# Designing a minibinder against a bacterial universal stress protein

The binder covers a largely hydrophobic surface of a bacterial universal stress protein, formed by the target's N-terminal segment, a strand near its C-terminus and the flanking helices. All structures here are models, and every gain, loss or lack of change in binding is estimated by computation, not measured.

Target sequence: MPVPMEIRTILVPVDGGPPSEAAVRYALSLAQEERTTLVFCHVQVPVPGYVLDEPLPTGMNVESPEALAWWSAHVLERAQARAAQLGLNARTCSVRANPVRGILDVARAQGVDLIIMGTHGRHGAARALLGSVTEEVLRRANVPVLILPPAAPPRSSGNVDAEDPGALA

Starting 76-residue binder: SLDFKLEADAEYEKKTNKLTVSVQIDDKKPGFPPPQIVHIFDNVSKDIKDGDEITLEVDLGKYGKQTVTAKVKVKQ

Predicted structure:
């Protein structure tokens, strides 16, 4: 007996990093112009400046709620613009919560039927490829989760102890 | 036109009465593990047996609806 997985509303959590970029790209490849609605969400958590991959507006305090809100709007606007360029239907949501709670709350509120998430894995360990946020969302979500593995790690960023030239000396 | 292949796995855990279904989307790209769709069904029928087959209909957007079958592996 078939178990249907109808996909009309897709939630894509975004944070501006490589795993969320892969998730956005994959979601854009699945969506159909008049059939699919994309929901990009960003969960606002206080972040150190080193996680921001673009400069803040001049005069904005990096440790402020204003900076966090600006970053949230920025990452969501970029994702929505890409959907718009493809003629796709997209919404954005920005919430303040811990990541798991935020994603699950948005999924319920928006009535999504699929969540797409990238993984933020540690190099050289398959177990670490599925981050704790993704694992908990999968466990607690009432809808399917599409999990995108990371790209193959660069050779120089893997476990280098065996490949270190110093080991030959 | 056939840029992908679907493979499905199903695992039933007796302790929790949960059925975990995963569908791997093998897009034939070398060196990359395939993406997978995972769903956990709660409160499934307790008459599920090791080796039972389930059929999944997966909506792949522009690639249409695809059908894939998985054999259930039962664990304690």
């Amino acid at each position: 007996m078939p178990v249907p997985m109808e996909i009309r509303t897709i939630l894509v959590p975004v944070d501006g990093g490589p795993p969320s970029e892969a998730a956005v790209r994959y979601a854009l490849s699945l969506a159909q112009e008049e059939r699919t609605t994309l929901v990009f969400c960003h969960v606002q958590v206080p972040v150190p400046g080193y996680v921001l991959d673009e400069p803040l507006p001049t005069g904005m305090n990096v440790e402020s709620p204003e900076a966090l809100a600006w970053w949230s709007a920025h990452v969501l606007e970029r994702a929505q613009a890409r959907a718009a360029q493809l003629g796709l239907n997209a919404r954005t949501c920005s919430v303040r919560a811990n990541p798991v709670r935020g994603i699950l709350d948005v999924a319920r509120a928006q009535g999504v039927d699929l969540i797409i998430m990238g993984t933020h894995g540690r190099h050289g360990a398959a177990r670490a490829l599925l981050g704790s946020v993704t694992e908990e969302v999968l466990r607690r979500a009432n809808v399917p989760v599409l999990i995108l593995p990371p790209a193959a790690p660069p050779r120089s960023s893997g476990n280098v102890d065996a490949e270190d030239p110093g080991a030959l000396a | 036109s056939l840029d992908f292949k679907l493979e499905a796995d199903a695992e039933y855990e007796k302790k929790t009465n949960k059925l975990t279904v995963s569908v791997q989307i093998d897009d034939k790209k070398p060196g990359f593990p395939p993406p997978q769709i995972v769903h956990i069904f709660d409160n499934v029928s307790k008459d599920i047996k090791d080796g039972d087959e389930i059929t999944l209909e997966v909506d792949l957007g522009k690639y249409g609806k695809q059908t894939v079958t998985a054999k259930v592996k039962v664990k304690q």

The binder's third strand pairs backbone to backbone with the target's Val145 and Ile147, and its fourth with the target's Val3 and Met5. The loop before the third strand rests near the target's Tyr26. Each round makes substitutions in the working design, the best binder so far, and is compared with it.

## Round 1: Q36F, E57V

Together, Q36F and E57V are predicted to diminish binding sharply. The binder's Gln36 hydrogen-bonds through its backbone to the target's Ile147, and Glu57 does likewise with the target's Val3 and Met5. Valine removes a negative charge near the target's Glu6, yet no reliable complex emerges. Backbone bonds can in principle survive either substitution, so the contacts leave the loss unexplained.

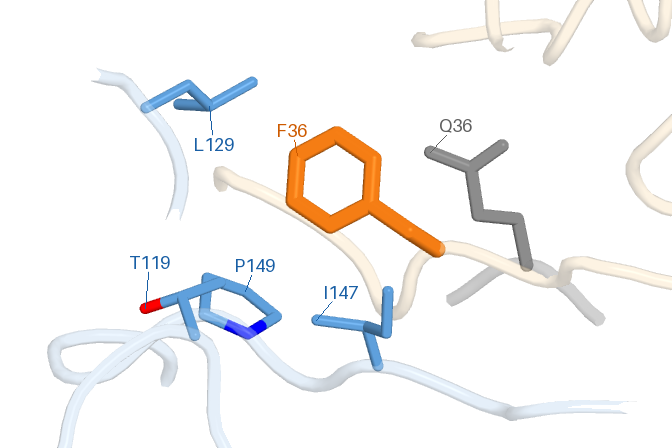
Q36F near the target's Ile147 and Pro149, with the old side chain gray, the new one orange and target residues blue. Each close-up shows one of several predicted models, with close polar atoms joined by dashes; a bond that most other predictions lack is treated as absent in the text.

## Round 2: V21F, L56E, E57A

A steep fall in predicted binding follows V21F, L56E and E57A. In the working design, Val21 grazes the target's Met5, while Leu56, beside the strand-pairing Glu57, rests against the target's Val3. The variant has no dependable placement. Putting a charge on that hydrophobic contact may be costly, though the bulkier Phe21 or the trimmed Ala57 could also contribute.

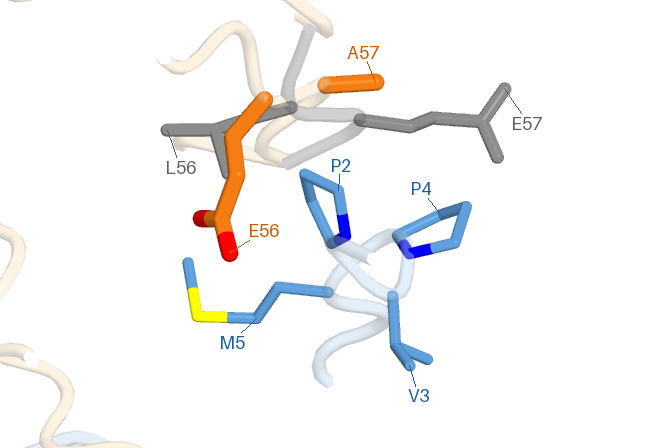
L56E and E57A beside the target's Pro2 to Met5.

## Round 3: V38F, E57Q, L60M

V38F, E57Q and L60M are predicted to diminish binding greatly. The binder's Val38 sits against the target's Leu138 and pairs with its Val145, while Leu60 only brushes the target's Leu30. Glutamine keeps the shape of Glu57 without its charge. A ring at 38 might crowd the paired strands, but the new arrangement is too uncertain to tell.

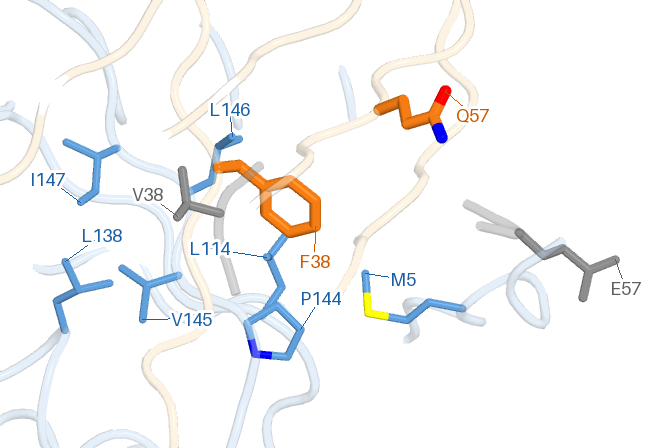
V38F and E57Q with target residues including Met5, Leu138 and Val145.

## Round 4: I25R, I40L, V58E

With I25R, I40L and V58E, expected binding drops heavily. The binder's Ile25 lightly touches the target's Tyr26 and Leu146, Ile40 skims the target's Leu138 and Arg139, and Val58 lies on the target's Met5. No trustworthy pose is found. Introducing charges at 25 and 58, where hydrophobic surfaces meet, seems a likelier cause than the conservative change at 40.

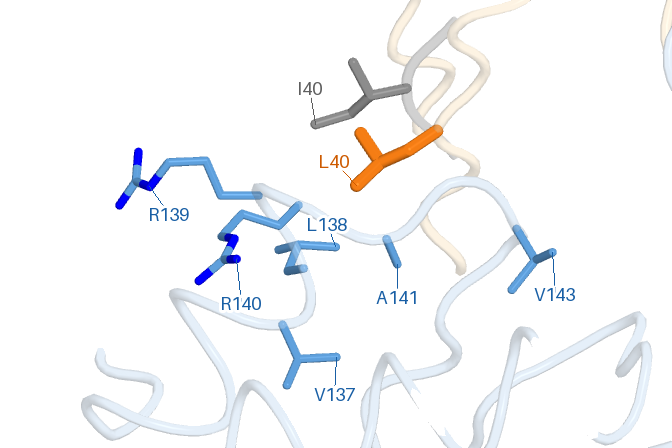
I40L near the target's Leu138 and Arg139.

## Round 5: V38M, E57Y

V38M with E57Y is predicted to diminish binding. The binder's Met38 keeps valine's contacts and also reaches the target's Ile147. Tyr57 leans on the target's Pro2 but lacks glutamate's backbone bonds to Val3 and Met5. The binder shifts, losing both Asp59's bond to the target's Met5 and Lys65's salt bridge to the target's Glu6. The added packing apparently cannot make up for weaker strand pairing.

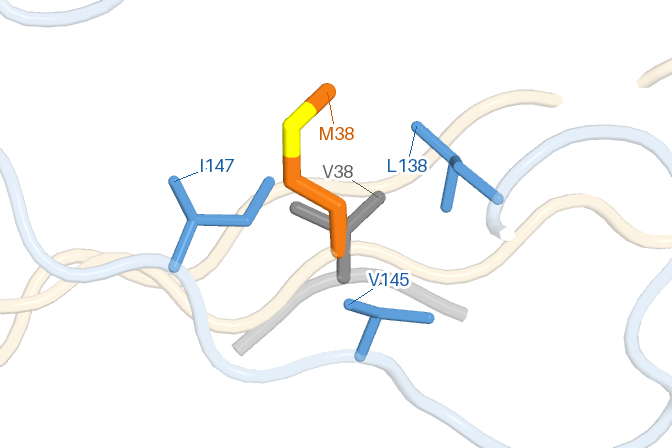
V38M beside the target's Leu138, Val145 and Ile147.

## Round 6: P33L, F41H, K62R

Predicted binding is far weaker with P33L, F41H and K62R. Beforehand, the binder's Pro33 meets the target's Pro149, Phe41 covers the target's Val3, and Lys62 hovers by the target's Ser29, Leu30 and Gln32. The variant cannot be placed with confidence. Leucine may loosen the loop, and histidine is a more polar partner for valine, but the effects cannot be separated.

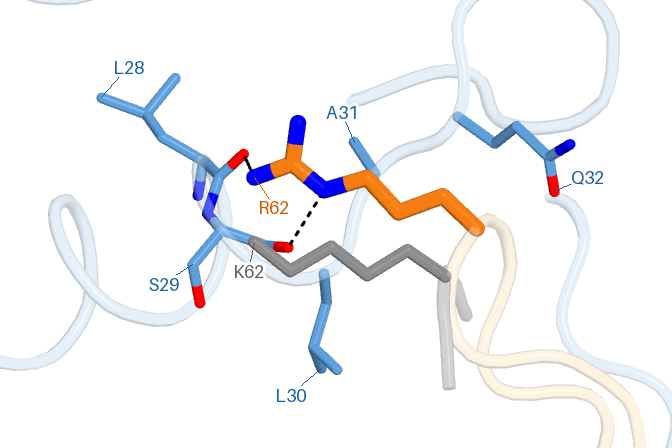
K62R near the target's Ser29, Leu30 and Gln32.

## Round 7: V38I, F41Y, D59E

V38I, F41Y and D59E are predicted to boost binding. The binder's Ile38 and Tyr41 preserve the packing on the target's Leu138 and Val3, respectively. Glu59 keeps aspartate's contacts, including the salt bridge to the target's Arg35, and adds a backbone bond to the target's Ile7. The binder's Leu60 now settles on the target's Ile7 and Leu30, and Ile37 on the target's Met5, although Lys65 loses its salt bridge. These conservative substitutions seem to seat the strands more snugly, and all three enter the working design.

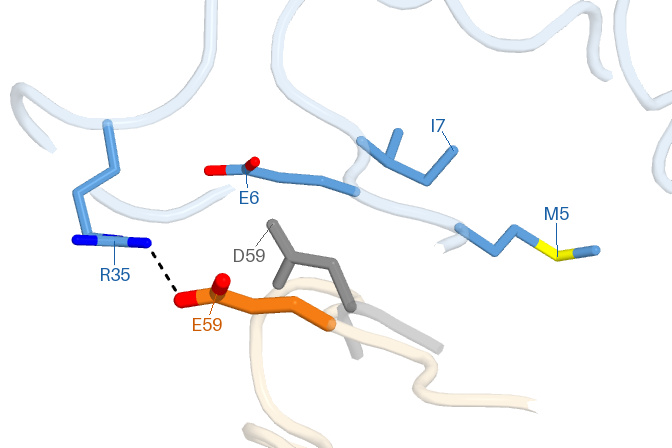
D59E with the target's Met5, Glu6, Ile7 and Arg35.

## Round 8: H39F, E57D

H39F and E57D bring a large decline in predicted binding. The binder's His39 lies along the target's Asn142, Val143 and Pro144, whereas phenylalanine keeps only Pro144 and picks up Met5. Asp57 trades the target's Pro2 for Pro4 and loses the backbone bond to Val3. The binder's Tyr41, Thr55 and Leu56 also release that valine, suggesting that the target's N-terminal segment peels away.

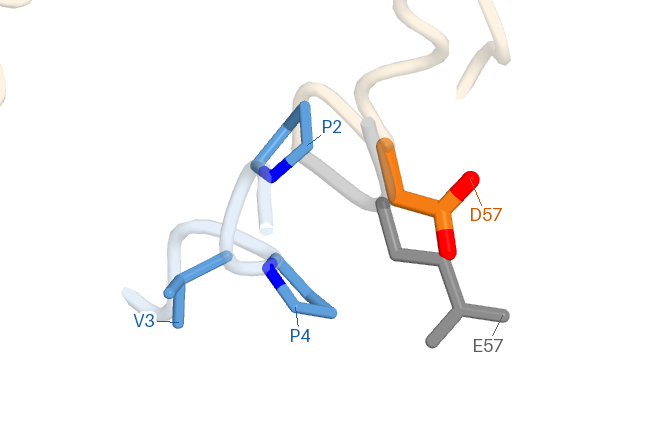
E57D beside the target's Pro2, Val3 and Pro4.

## Round 9: I37S, E57V, L60V

The combination of I37S, E57V and L60V is predicted to diminish binding. The binder's Ile37 packs against the target's Met5 and Leu146, but serine only skims Val145 and Leu146. Val57 loses the strand pairing, Val60 loses leucine's hold on the target's Ile7 and Leu30, and the binder adopts a different pose. Smaller side chains probably leave this hydrophobic surface underfilled.

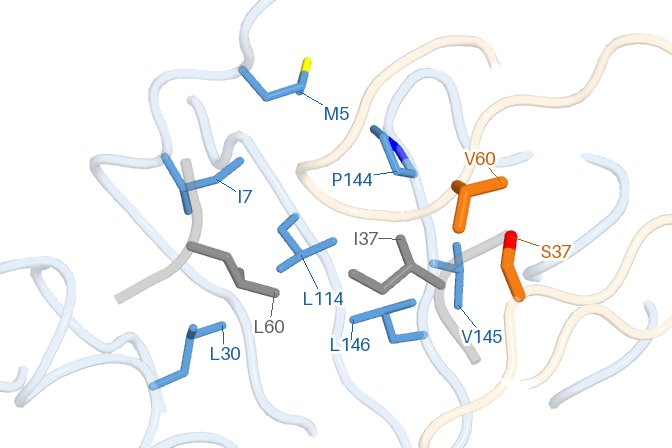
I37S and L60V with target residues including Met5, Ile7, Leu30 and Leu146.

## Round 10: I40F, L60M

Binding is expected to suffer badly from I40F and L60M. The binder's Ile40 is marginal to the target's Leu138 and Arg139, while Leu60 nestles against the target's Ile7 and Leu30. Both replacements are hydrophobic, yet no credible complex results. Shape may matter here, although neither substitution is tested alone.

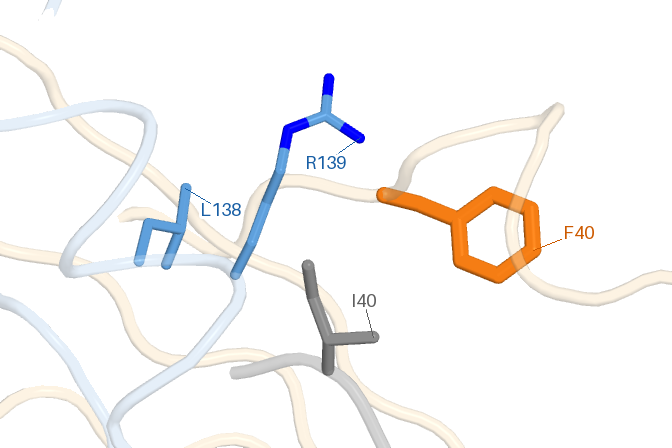
I40F near the target's Leu138 and Arg139, with the variant overlaid on the earlier design's pose.

## Round 11: Y41K, D42A, L60D

Y41K, D42A and L60D are predicted to diminish binding severely, and the pose becomes uncertain. The binder's Asp42 has no lasting target contact, but Tyr41 covers the target's Val3 and Leu60 its Ile7 and Leu30. Charged groups are costly to bury, so lysine and aspartate plausibly spoil these hydrophobic contacts.

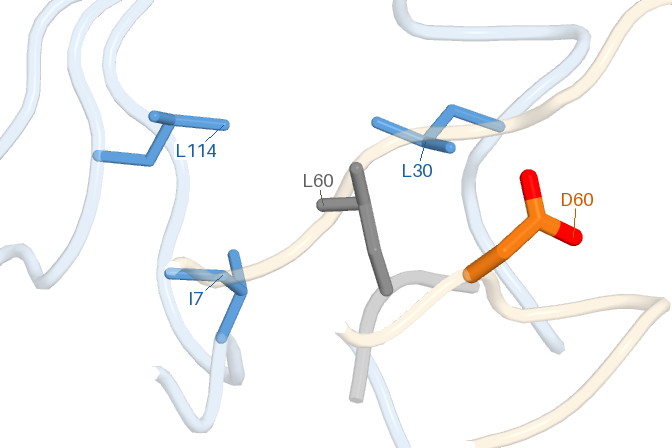
L60D near the target's Ile7, Leu30 and Leu114, with the variant overlaid on the earlier design's pose.

## Round 12: P35M, Q36F

P35M plus Q36F lowers predicted binding. The binder's Met35 keeps proline's contacts with the target's Tyr26 and Leu148 and adds Leu146. Phe36 retains the backbone bond to the target's Ile147 but loses glutamine's contact with Ala125. Farther off, the binder's Glu59 and Leu60 stop packing against the target's Glu6 and Leu30, respectively. The local gain may come at the expense of the fourth strand's fit.

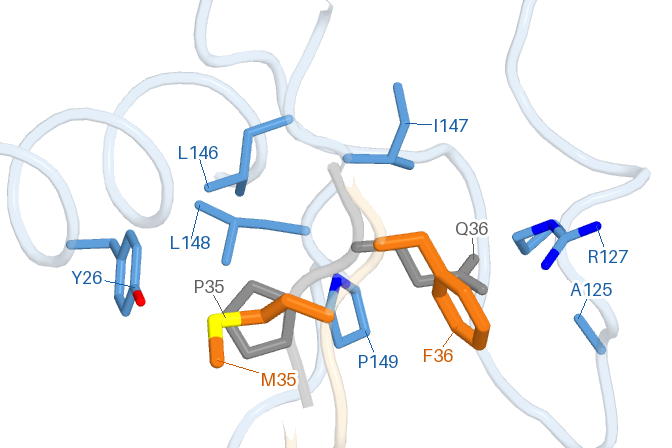
P35M and Q36F with target residues including Tyr26, Ala125, Leu146 and Leu148.

## Round 13: D9N, P34S

D9N and P34S are predicted to boost binding. Binder position 9 makes no steady target contact as either residue, and Ser34, like proline, only grazes the target's Pro149. The gains appear next door, where the binder's Phe32 now meets the target's Tyr26 and Ser29, and Pro33 also reaches Tyr26. Serine's flexibility may let the loop settle on this helix, though Asn9 could contribute. Both substitutions are kept.

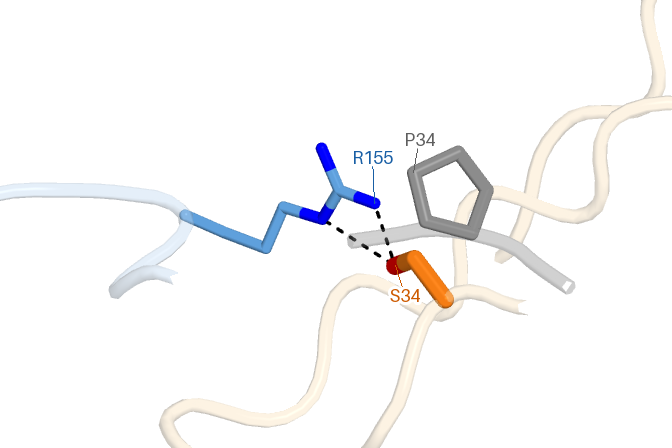
P34S with the target's Arg155.

## Round 14: G31V, I38L, E53Y

G31V, I38L and E53Y cause a major loss of predicted binding and leave no convincing pose. The binder's Ile38 lies against the target's Leu138 and Ile147, and Glu53 pairs with the target's Met1. Gly31 has no steady contact but may allow a loop conformation that valine resists. Leucine also lacks the beta-branching that suits a strand. Either explanation is tentative.

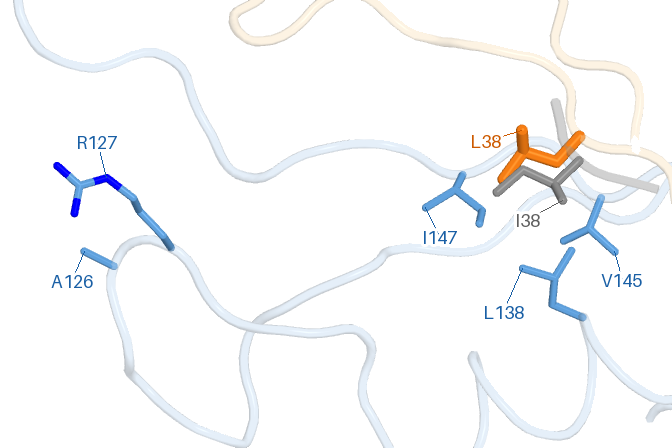
I38L with target residues including Leu138, Val145 and Ile147.

## Round 15: H39F, E57K

H39F paired with E57K is predicted to diminish binding. The binder's Phe39 again contacts the target's Met5 and Pro144, and cannot supply histidine's hydrogen bond to the backbone of the target's Val143. Lys57 could complement the target's Glu6, but no salt bridge appears, and both it and Thr55 lose their bonds to the target's Val3. This echoes round 8, though both rounds change positions 39 and 57 together.

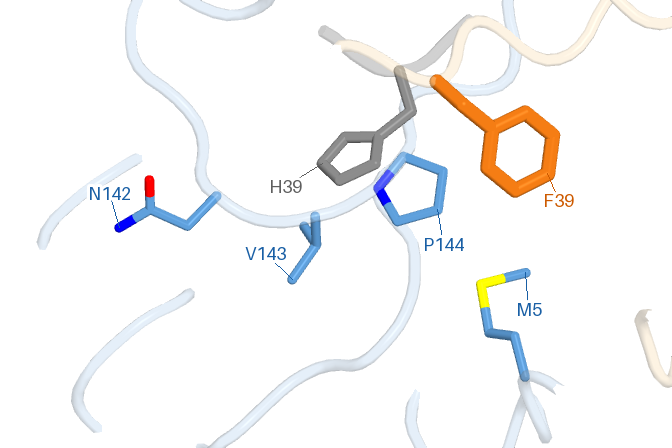
H39F with the target's Met5, Asn142, Val143 and Pro144.

## Round 16: Q24G, L60E

Modelled binding falls a long way with Q24G and L60E. Binder position 24 has no steady target contact before or after, but glycine may destabilize its strand. Glu60 gives up leucine's now light touch on the target's Leu30, a poor partner for a charge. The binder shifts, and His39 and Thr55 lose their hydrogen bonds to the target's Val143 and Val3, respectively.

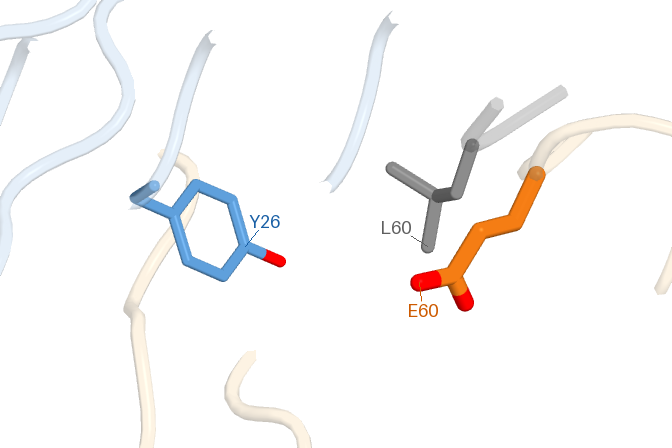
L60E with the target's Tyr26.

## Round 17: T20I, P30D

T20I and P30D are predicted to boost binding. Binder position 20 stays clear of the target, though isoleucine may stabilize its strand. Unlike proline, Asp30 lightly touches the target's Tyr26 and Ser29. The binder's Phe32 gains the target's Arg25, and Pro33 exchanges the target's Tyr26 for Ala151, while Ile38 and His39 each give up some contact. A better-seated loop may explain the net gain, and both substitutions join the working design.

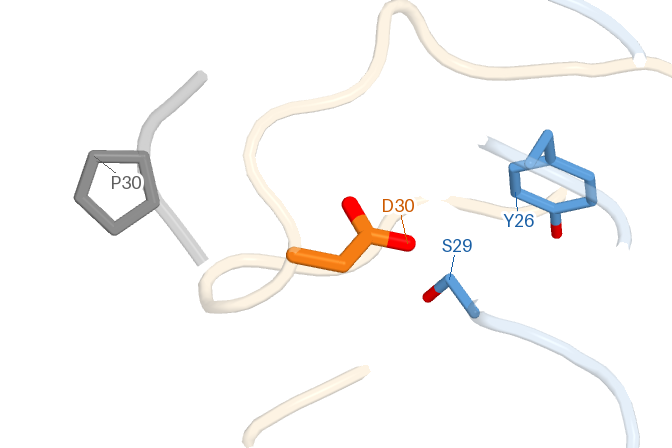
P30D near the target's Tyr26 and Ser29, with the old binder overlaid on the new pose.

## Round 18: T55Y, E57M, K62W

T55Y, E57M and K62W are predicted to diminish binding substantially. The binder's Tyr55 adds a backbone bond to the target's Met1, and Met57 keeps its strand pairing but leaves the target's Pro2. Lys62 hydrogen-bonds to the target's Ser29 and the backbone of Leu30, whereas tryptophan merely rests on Leu30. The binder's loop also loses the target's Arg25, Leu148 and Ala151. These losses apparently outweigh the extra pairing.

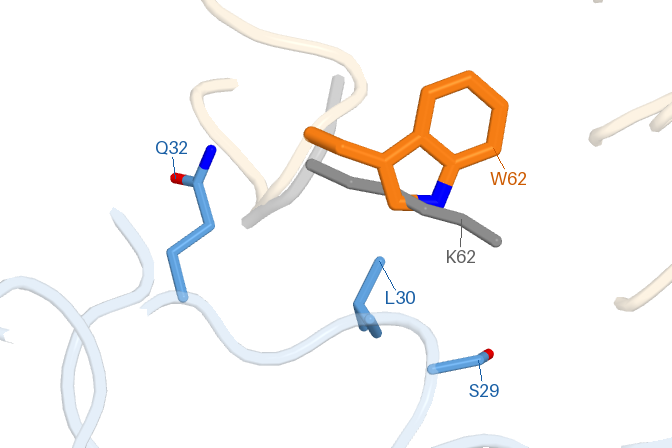
K62W with the target's Ser29, Leu30 and Gln32.

## What this target wants from a binder

The best design comes from round 17 and carries D9N, T20I, P30D, P34S, V38I, F41Y and D59E. It is predicted to bind far better than the start, with a confidently modelled interface.

Final sequence: SLDFKLEANAEYEKKTNKLIVSVQIDDKKDGFPSPQIIHIYDNVSKDIKDGDEITLEVELGKYGKQTVTAKVKVKQ

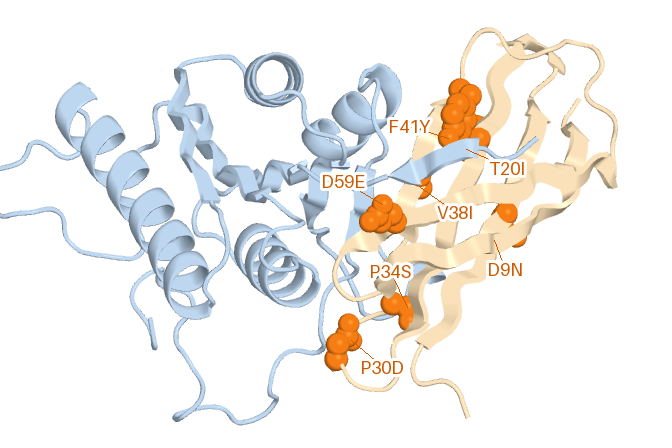
The final complex, with the target pale blue, the binder pale orange and side chains that differ from the start as orange spheres.

The predictions favor a binder that pairs with two target segments, using positions 36 and 38 against the target's Ile147 and Val145, and 55, 57 and 59 against its Val3, Met5 and Ile7. Hydrophobic side chains fill the surface around them: Ile37 and Val58 on the target's Met5, the beta-branched Ile38 on its Leu138, the aromatic Tyr41 and Leu56 on its Val3, and Leu60 on its Ile7 and Leu30.

At the margins, the models favor the binder's Phe32 and Pro35 against the target's Tyr26, with non-proline residues at 30 and 34. They also favor the polar His39 beside the target's Val143 and Lys62 at its Ser29. The binder's Glu57 is worth keeping, since every variant replacing it fares worse, although always with other substitutions present.

The predictions argue against charges at binder positions 41, 56, 58 and 60, against shrinking Ile37 or Leu60, and against bulk that adds a local contact while the strand pairing or loop packing slips.